# A nanobody against a helical face of tRNA uridine(34) hydroxylase

The nanobody covers a mostly helical patch on tRNA uridine(34) hydroxylase from Xylella fastidiosa. Two helical stretches and their adjoining loops present alanines, leucines, an isoleucine and a tryptophan, interspersed with polar and charged side chains, several of them acidic.

Target sequence: MVIINTAAYHFVSITQPQTLADQIRAHGEIAGLKGTVLIANEGINLFLAGEKEAINAFYAWLCADVRFAALHVKYSVSAYKPFARFKVKVRPEIISFRRGDISPLQVRAPGVSAHTLRDWLRRGCDDNGRRLVMLDARNQQEIAYGTFSGAMTLPITKFTGFPGALAHYRDLLSDATVVSFCTGGIRCEKAVLWMRADGMDNVLQLEGGILGYFEQVGGEGYDGRCFVFDKRVALDPQLRPLYDMRVVASFARSEIS

Starting nanobody: EVQLVESGGGLVQPGGSLTLSCAASGSSISGHDLAWYRQAPGKKRELVAGILIEDFTRYMDSVKGRFTISRDNAKNSVYLQMNSLRAEDTAVYYCAAHGFKPGDKDYWGQGTLVTVSS

In silico complex, binder last:
């Protein structure tokens, strides 16, 4: 049996997030899905696992709503469902940053494609010859499994600590093109907007994050694996999981938020 | 608007069989996710079986191999074949049609009673 795993997020105004949460919970239950869905007034963030037909039916239902018609879904496979439960939560944010003046609803942070980044990594500079700095927005636990070669990492345990930690390194970045990245891109949607609003006009996000990069161009320039907050633990550049369910049972108690 | 009417409930002995029917009117059930739910006295309503718009079926563990959900779009109907009935299957059974997208109304029948007793 092949299990389809998905990761998706979309910033869009949601006026009745609890109503949507109740509908998503009911529909995911009938489809036999596992995973986590976060819903806020600012959007939706989904991590789902299920059989191919059930996953397809769920997203066909969700994306028939005009608010979610442009939802971009990243796919990977496993021999098992990497989540034990199906959880749908209403939260203040679909990714906690706790800076209310940053809103991806109004404008999206500028980005760079995976193919362009691969070219820049090969050269060590962008298309204008400016030196390239890769900035990992993930926490230390995630970075232990791998990151882009030579990337700047920050001593954070939660994403909300990113602004404070970056302050110590900010002047070192002024003469570079900075590409910020995370697992699937959602953290950088907020982090890059904040960095630019704070005067860093030289920052871009990696479109689709590490997993988008793996999907499009593989692992060139990346050391190791990409941590994921589920029973797979980490994915290699071919999007293959590190462990099967029986090996990672004790780790699975630390499900993603 | 869809109206759902269940039929086929009744009294049956353990090991017996029943076929529940759910006739839809007002609009086609084609394209809806369809489900049977049940509610025993003093218990919460629970999903029994579902059939998704791509004809993917799902069953609760306790009914797998004994119950079969099916749909007939031409008759605008959904069915639950219940075999090898047990006392714990005693409940009011409800047919539901889930909306096409978020924000659409879900439709529920009034229920049909199934009693399994010797």
């Amino acid at each position: 049996m092949v299990i389809i795993n998905t990761a998706a997020y979309h910033f869009v105004s949601i006026t009745q997030p609890q109503t949507l949460a109740d509908q998503i919970r009911a529909h995911g239950e009938i489809a036999g899905l596992k995973g986590t869905v976060l819903i806020a007034n600012e959007g939706i963030n989904l991590f789902l696992a299920g059989e191919k037909e059930a996953i397809n039916a769920f997203y066909a239902w969700l994306c028939a709503d005009v608010r979610f018609a442009a939802l971009h879904v990243k796919y990977s496979v496993s021999a098992y469902k990497p989540f034990a439960r199906f959880k749908v939560k209403v939260r203040p944010e679909i990714i906690s940053f706790r800076r209310g003046d940053i809103s991806p609803l109004q404008v999206r942070a500028p980005g760079v494609s995976a193919h362009t980044l691969r070219d820049w990594l090969r050269r060590g500079c962008d298309d204008n010859g400016r030196r390239l700095v890769m900035l990992d927005a993930r926490n230390q636990q995630e970075i232990a499994y791998g990151t882009f070669s030579g990337a700047m990492t920050l001593p954070i345990t939660k994403f909300t600590g990113f602004p404070g930690a970056l302050a110590h390194y900010r002047d070192l970045l002024s003469d570079a093109t900075v590409v910020s990245f995370c697992t699937g891109g959602i953290r950088c949607e907020k982090a890059v907007l904040w960095m630019r609003a704070d005067g860093m006009d030289n920052v871009l996000q990696l479109e689709g994050g590490i997993l988008g990069y793996f999907e499009q161009v593989g692992g060139e320039g990346y050391d190791g694996r990409c941590f994921v907050f589920d029973k797979r633990v980490a994915l290699d550049p071919q999007l293959r999981p590190l462990y099967d369910m029986r090996v990672v049972a004790s780790f699975a108690r630390s499900e993603i938020s | 608007e869809v109206q759902l009417v269940e039929s086929g409930g009744g009294l049956v002995q353990p090991g017996g069989s029943l076929t529940l029917s759910c006739a839809a009117s007002g609009s086609s059930i084609s394209g809806h996710d369809l489900a049977w739910y049940r509610q025993a006295p003093g218990k919460k309503r629970e999903l029994v079986a579902g059939i998704l718009i791509e004809d993917f079926t799902r069953y609760m563990d306790s009914v797998k191999g004994r119950f079969t959900i099916s749909r007939d779009n031409a008759k605008n109907s959904v069915y639950l074949q219940m075999n090898s009935l047990r006392a714990e299957d005693t409940a009011v059974y409800y047919c539901a049609a889930h909306g096409f997208k978020p924000g659409d109304k879900d439709y529920w029948g009034q229920g049909t009673l199934v009693t399994v007793s010797s």

Residues are numbered sequentially along each chain, without an antibody numbering scheme. In the starting design, the binder's CDR3 loop lies against target Leu20, Gln23, Trp61 and their neighbours, while CDR2 covers target Ile30 to Gly32 and the region around Ala54. CDR1 reaches target His27. Every structure and binding effect described here comes from computation, and none from measurement.

## CDR1 and the CDR3 loop

The first round changes binder aspartate 33 to alanine, which is predicted to be damaging. Asp33 forms a hydrogen bond with target His27, and a methyl group cannot replace that bond. This is a plausible cause, although the variant cannot be placed reliably on the target, so its contacts are unknown. The starting design stays.

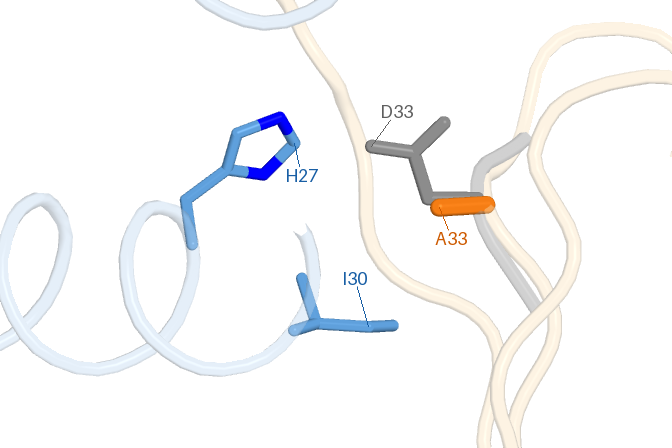
Aspartate 33 (gray) to alanine (orange), overlaid on the earlier design's pose, with target His27 and Ile30 in blue. These views use one predicted model apiece and draw its polar contacts as dashes; the text counts only contacts that most of the models share.

Changing binder proline 102 to valine also ranks worse than the start. Pro102 nestles among target Leu20, Trp61, Leu62 and Asp65, whereas the valine variant has no dependable binding geometry. Proline offers a compact nonpolar ring and restricts the backbone, and either property may matter here. It is retained.

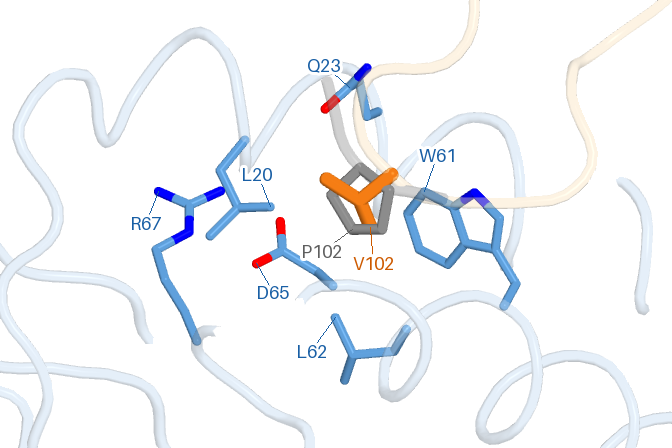
Proline 102 to valine, with target Leu20, Gln23, Trp61, Leu62, Asp65 and Arg67.

Next, binder aspartate 104 to serine is predicted to be damaging and is set aside. Asp104 bonds to target Gln23 through its backbone, which serine could do equally well, and the variant's placement is uncertain. The contacts therefore do not explain the loss, though the aspartate may help shape the loop.

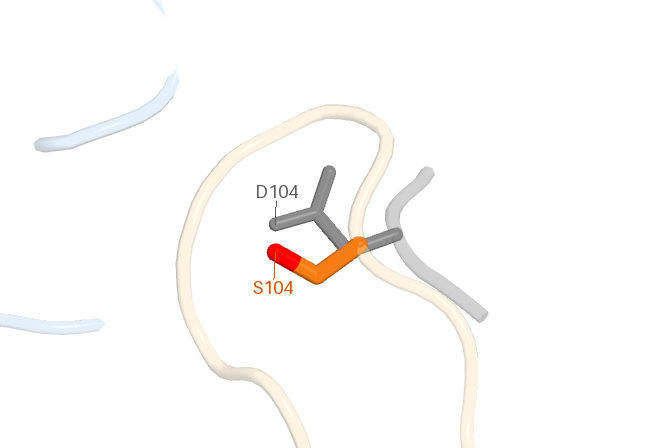
Aspartate 104 to serine, overlaid on the earlier design's pose, with no target residue near enough to draw.

With binder proline 102 to leucine, the design again ranks worse than the start. No trustworthy model shows what becomes of the contacts around target Leu20 and Trp61. Since neither valine nor the larger leucine matches proline, nonpolar character alone seems insufficient, and Pro102 stays.

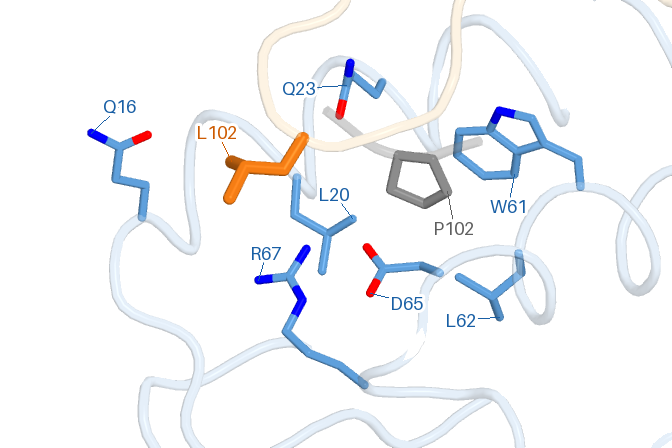
Proline 102 to leucine, overlaid on the earlier design's pose, with target Gln16, Leu20, Gln23, Trp61, Leu62, Asp65 and Arg67.

The substitution of binder phenylalanine 100 to threonine ranks far better and gives the best design so far. Both side chains only graze target Trp61 and Ala64, so direct contacts do not account for the gain. One possibility is that a small polar residue suits a loop position where an aromatic ring finds little target surface to bury itself against.

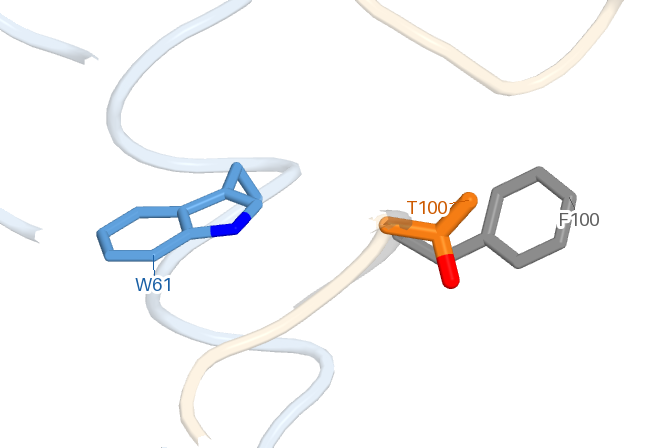
Phenylalanine 100 to threonine, beside target Trp61.

## CDR2 and the surface around target Ile30 and Ala54

On the design carrying Thr100, binder arginine 58 to leucine is predicted to be severely damaging. Arg58 donates a hydrogen bond to the backbone of target Glu29 and rests against Gly32. Leucine is shorter and has no side-chain donor, so it probably cannot engage the backbone oxygens near this helix end. The variant's own contacts cannot be assigned with confidence, and arginine is kept.

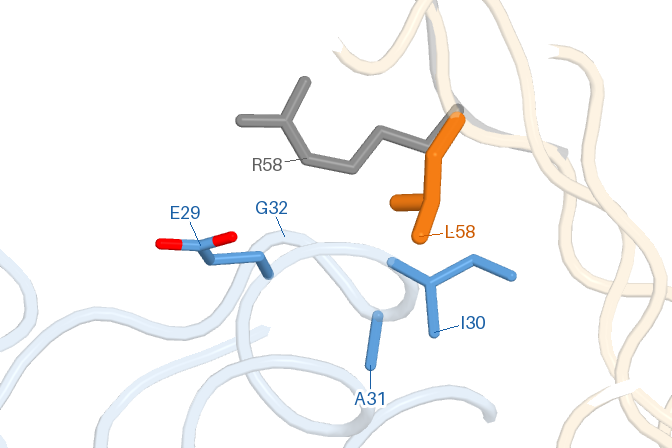
Arginine 58 to leucine, overlaid on the earlier design's pose, with target Glu29, Ile30, Ala31 and Gly32.

Binder phenylalanine 56 to tyrosine is predicted to be advantageous and is carried forward. The ring still lies against target Glu51, Glu53 and Ala54, and the residue now also forms a hydrogen bond with Glu51. The likely benefit is that tyrosine preserves the aromatic fit while offering a hydroxyl to an acidic neighbour.

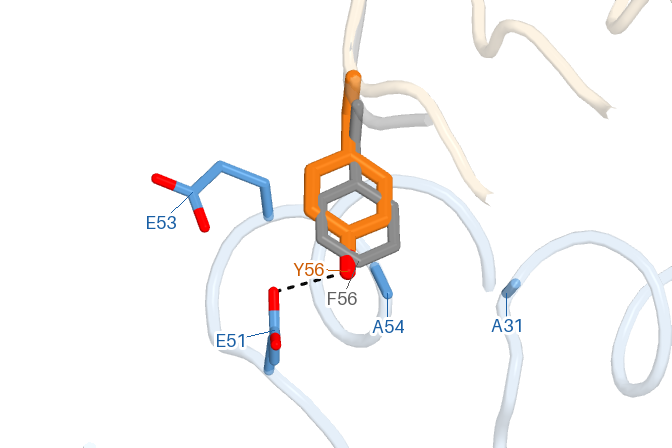
Phenylalanine 56 to tyrosine, with target Ala31, Glu51, Glu53 and Ala54.

The following round, binder glutamate 54 to asparagine, ranks better again and joins Thr100 and Tyr56 in the best design so far. The glutamate has no persistent contact with the target, whereas asparagine forms a hydrogen bond to the backbone of target Glu53. Elsewhere, binder Asp33 gains close contact with target His27. Removing a negative charge near the target's glutamates may contribute alongside the new bond.

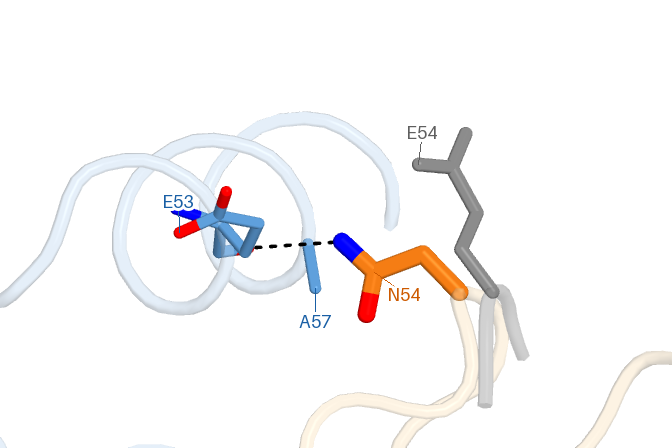
Glutamate 54 to asparagine, with target Glu53 and Ala57.

Changing binder leucine 52 to threonine is predicted to be tolerated, ranking about level, so leucine remains. Leu52 touches target Ile30, Ala31, Ala54 and Ala57, and threonine keeps only Ala57. Binder Tyr56 picks up target Ala31 but loses its bond to Glu51, while binder Arg58 lets go of Ala31. The contacts do not readily explain why these losses leave the ranking unchanged, and they caution against treating the tyrosine's bond as essential.

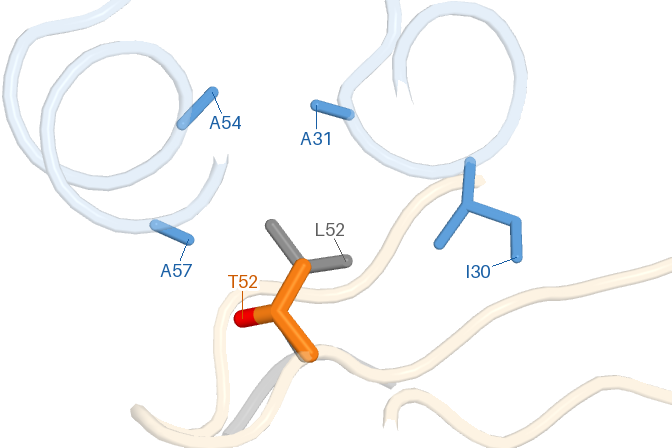
Leucine 52 to threonine, with target Ile30, Ala31, Ala54 and Ala57.

Binder leucine 52 to valine ranks worse and is not adopted. Valine holds on to target Ile30, Ala31 and Ala57 but misses Ala54, and binder Tyr56 again gains target Ala31 while losing its bond to Glu51. Valine thus keeps more of leucine's contacts than the similarly shaped threonine and still fares worse. Nonpolar contact alone cannot explain the order at this position.

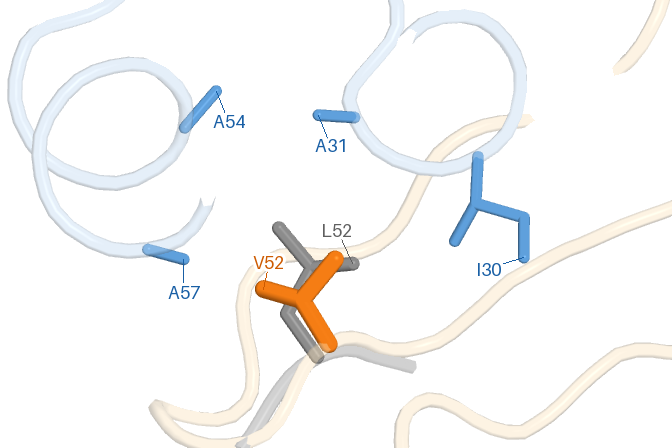
Leucine 52 to valine, with target Ile30, Ala31, Ala54 and Ala57.

## Along the target helix from Ala57 to Ala64

In CDR3, binder lysine 101 to arginine is predicted to be damaging, and lysine stays. Both residues lean on target Ala64 and both carry a positive charge, so the contacts offer no explanation. The broader guanidinium group may simply be harder to accommodate.

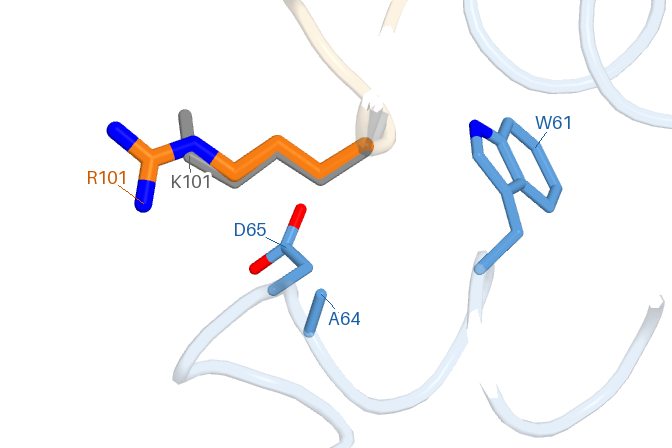
Lysine 101 to arginine, with target Trp61, Ala64 and Asp65.

In CDR2, binder isoleucine 53 to serine is predicted to be advantageous and enters the best design so far. Isoleucine only brushes target Ala57 and Ala60, and serine makes no lasting contact, so no new interaction explains the gain. As at binder position 100, a small polar group may be preferable to a hydrophobic one that the target scarcely covers.

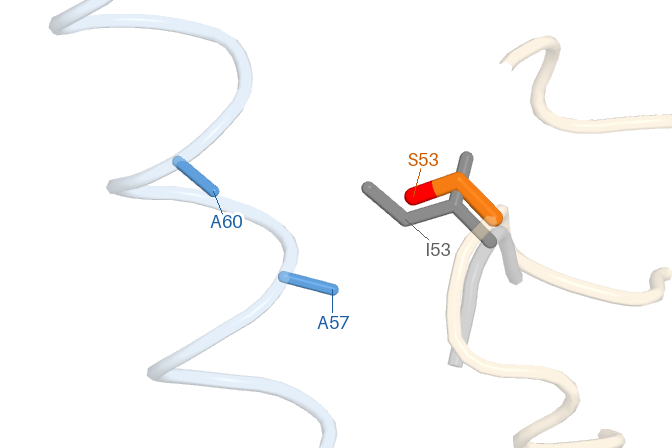
Isoleucine 53 to serine, with target Ala57 and Ala60.

Binder proline 102 to valine, now made on the design carrying Ser53, Asn54, Tyr56 and Thr100, ranks far worse and is dropped. Valine reaches the same target residues as proline: Leu20, Trp61, Leu62 and Asp65. Around it, however, binder His98 loses target Ile30, which binder Ala35 now touches. The backbone hydrogen bond to target Trp61 passes from binder Gly99 to Lys101, and that lysine leaves target Ala64. These shifts suggest that proline sets the shape of the surrounding loop, which would also fit the earlier valine and leucine results.

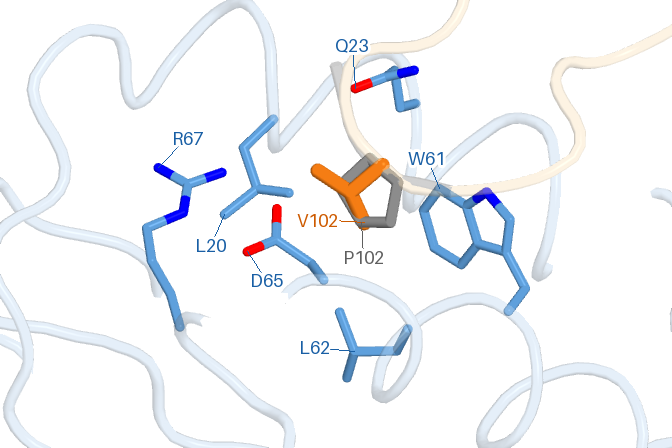
Proline 102 to valine, among target Leu20, Gln23, Trp61, Leu62, Asp65 and Arg67.

## CDR2 beside target Ala57

The substitution of binder leucine 52 to glycine is predicted to be strongly damaging, so leucine is kept. In the best design so far, Leu52 meets target Ile30, Ala31 and Ala57, while glycine has no stable contact. Binder Arg58 also loses target Ala31. Other contacts appear without making up the difference: binder Leu47 with target Glu29, binder Tyr56 with target Ala31, and a backbone hydrogen bond from binder Gly99 to target His27. Because threonine is tolerated with little contact, the cost may come from removing the side chain altogether and loosening the backbone.

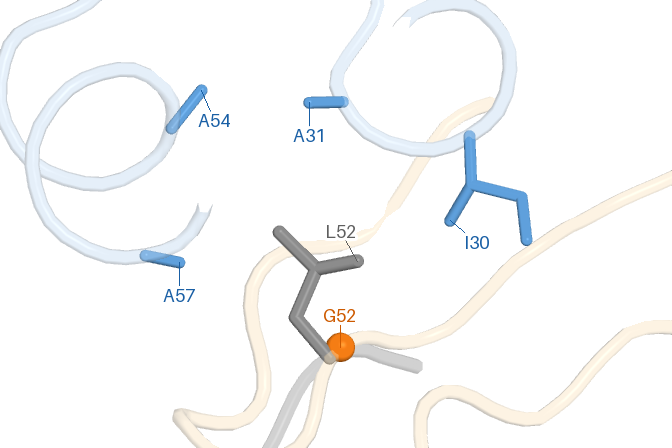
Leucine 52 to glycine, with target Ile30, Ala31, Ala54 and Ala57.

Changing binder asparagine 54 to valine ranks worse, and asparagine stays. The hydrogen bond to the backbone of target Glu53 disappears, and valine finds no consistent partner. Binder Leu52 loses target Ala57, although binder Ala35 and Leu47 gain target Ile30 and Glu29, respectively. Valine is uncharged too, so asparagine's advantage probably involves its hydrogen bond as well as any relief of charge repulsion.

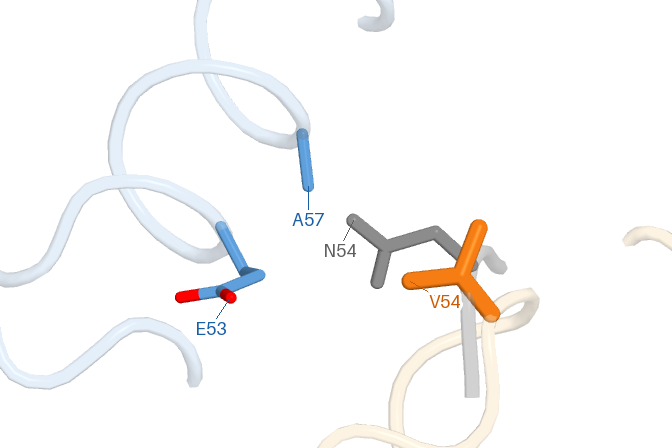
Asparagine 54 to valine, with target Glu53 and Ala57.

## The interface as a whole

The best design overall combines isoleucine 53 to serine, glutamate 54 to asparagine, phenylalanine 56 to tyrosine and phenylalanine 100 to threonine. It ranks far better than the start, and its interface is predicted with confidence.

Its sequence: EVQLVESGGGLVQPGGSLTLSCAASGSSISGHDLAWYRQAPGKKRELVAGILSNDYTRYMDSVKGRFTISRDNAKNSVYLQMNSLRAEDTAVYYCAAHGTKPGDKDYWGQGTLVTVSS

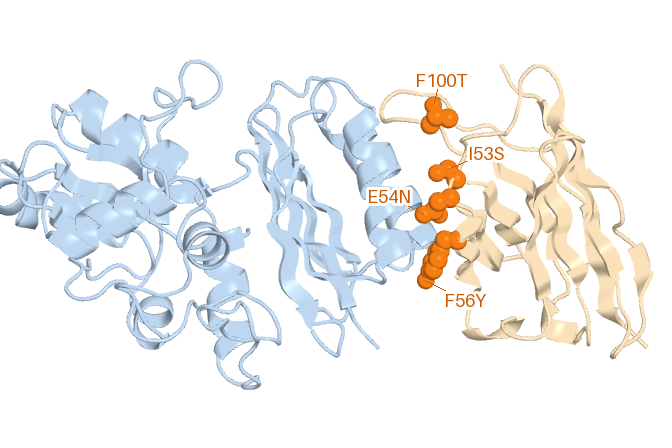
The whole complex, with the target in pale blue, the binder in pale orange and the side chains that differ from the start as orange spheres.

The predictions favor a binder that holds this surface with both CDR3 and CDR2. In CDR3, they favor proline at 102 against target Leu20, Trp61 and Leu62, within a loop whose backbone bonds to target Trp61 through Gly99 and to target Gln23 through Gly103 and Asp104. Lysine is preferred to arginine at binder position 101, and aspartate to serine at 104. In CDR1, Asp33 supplies a hydrogen-bond partner for target His27.

In CDR2, the favored side chains are a neutral amide at 54 for the backbone of target Glu53, a hydroxyl-bearing ring at 56 beside target Glu51, and a long donor at 58, where arginine bonds to the backbone of target Ile30 in the best design. Binder position 52 accepts leucine or threonine. At binder positions 53 and 100, which hardly meet the target, small polar residues rank above the bulky hydrophobic ones they replace.

The substitutions most strongly disfavored are glycine at binder position 52, leucine at 58 and valine at 102. The predictions also argue against valine at 52, leucine at 102, alanine at 33, and either glutamate or valine at 54.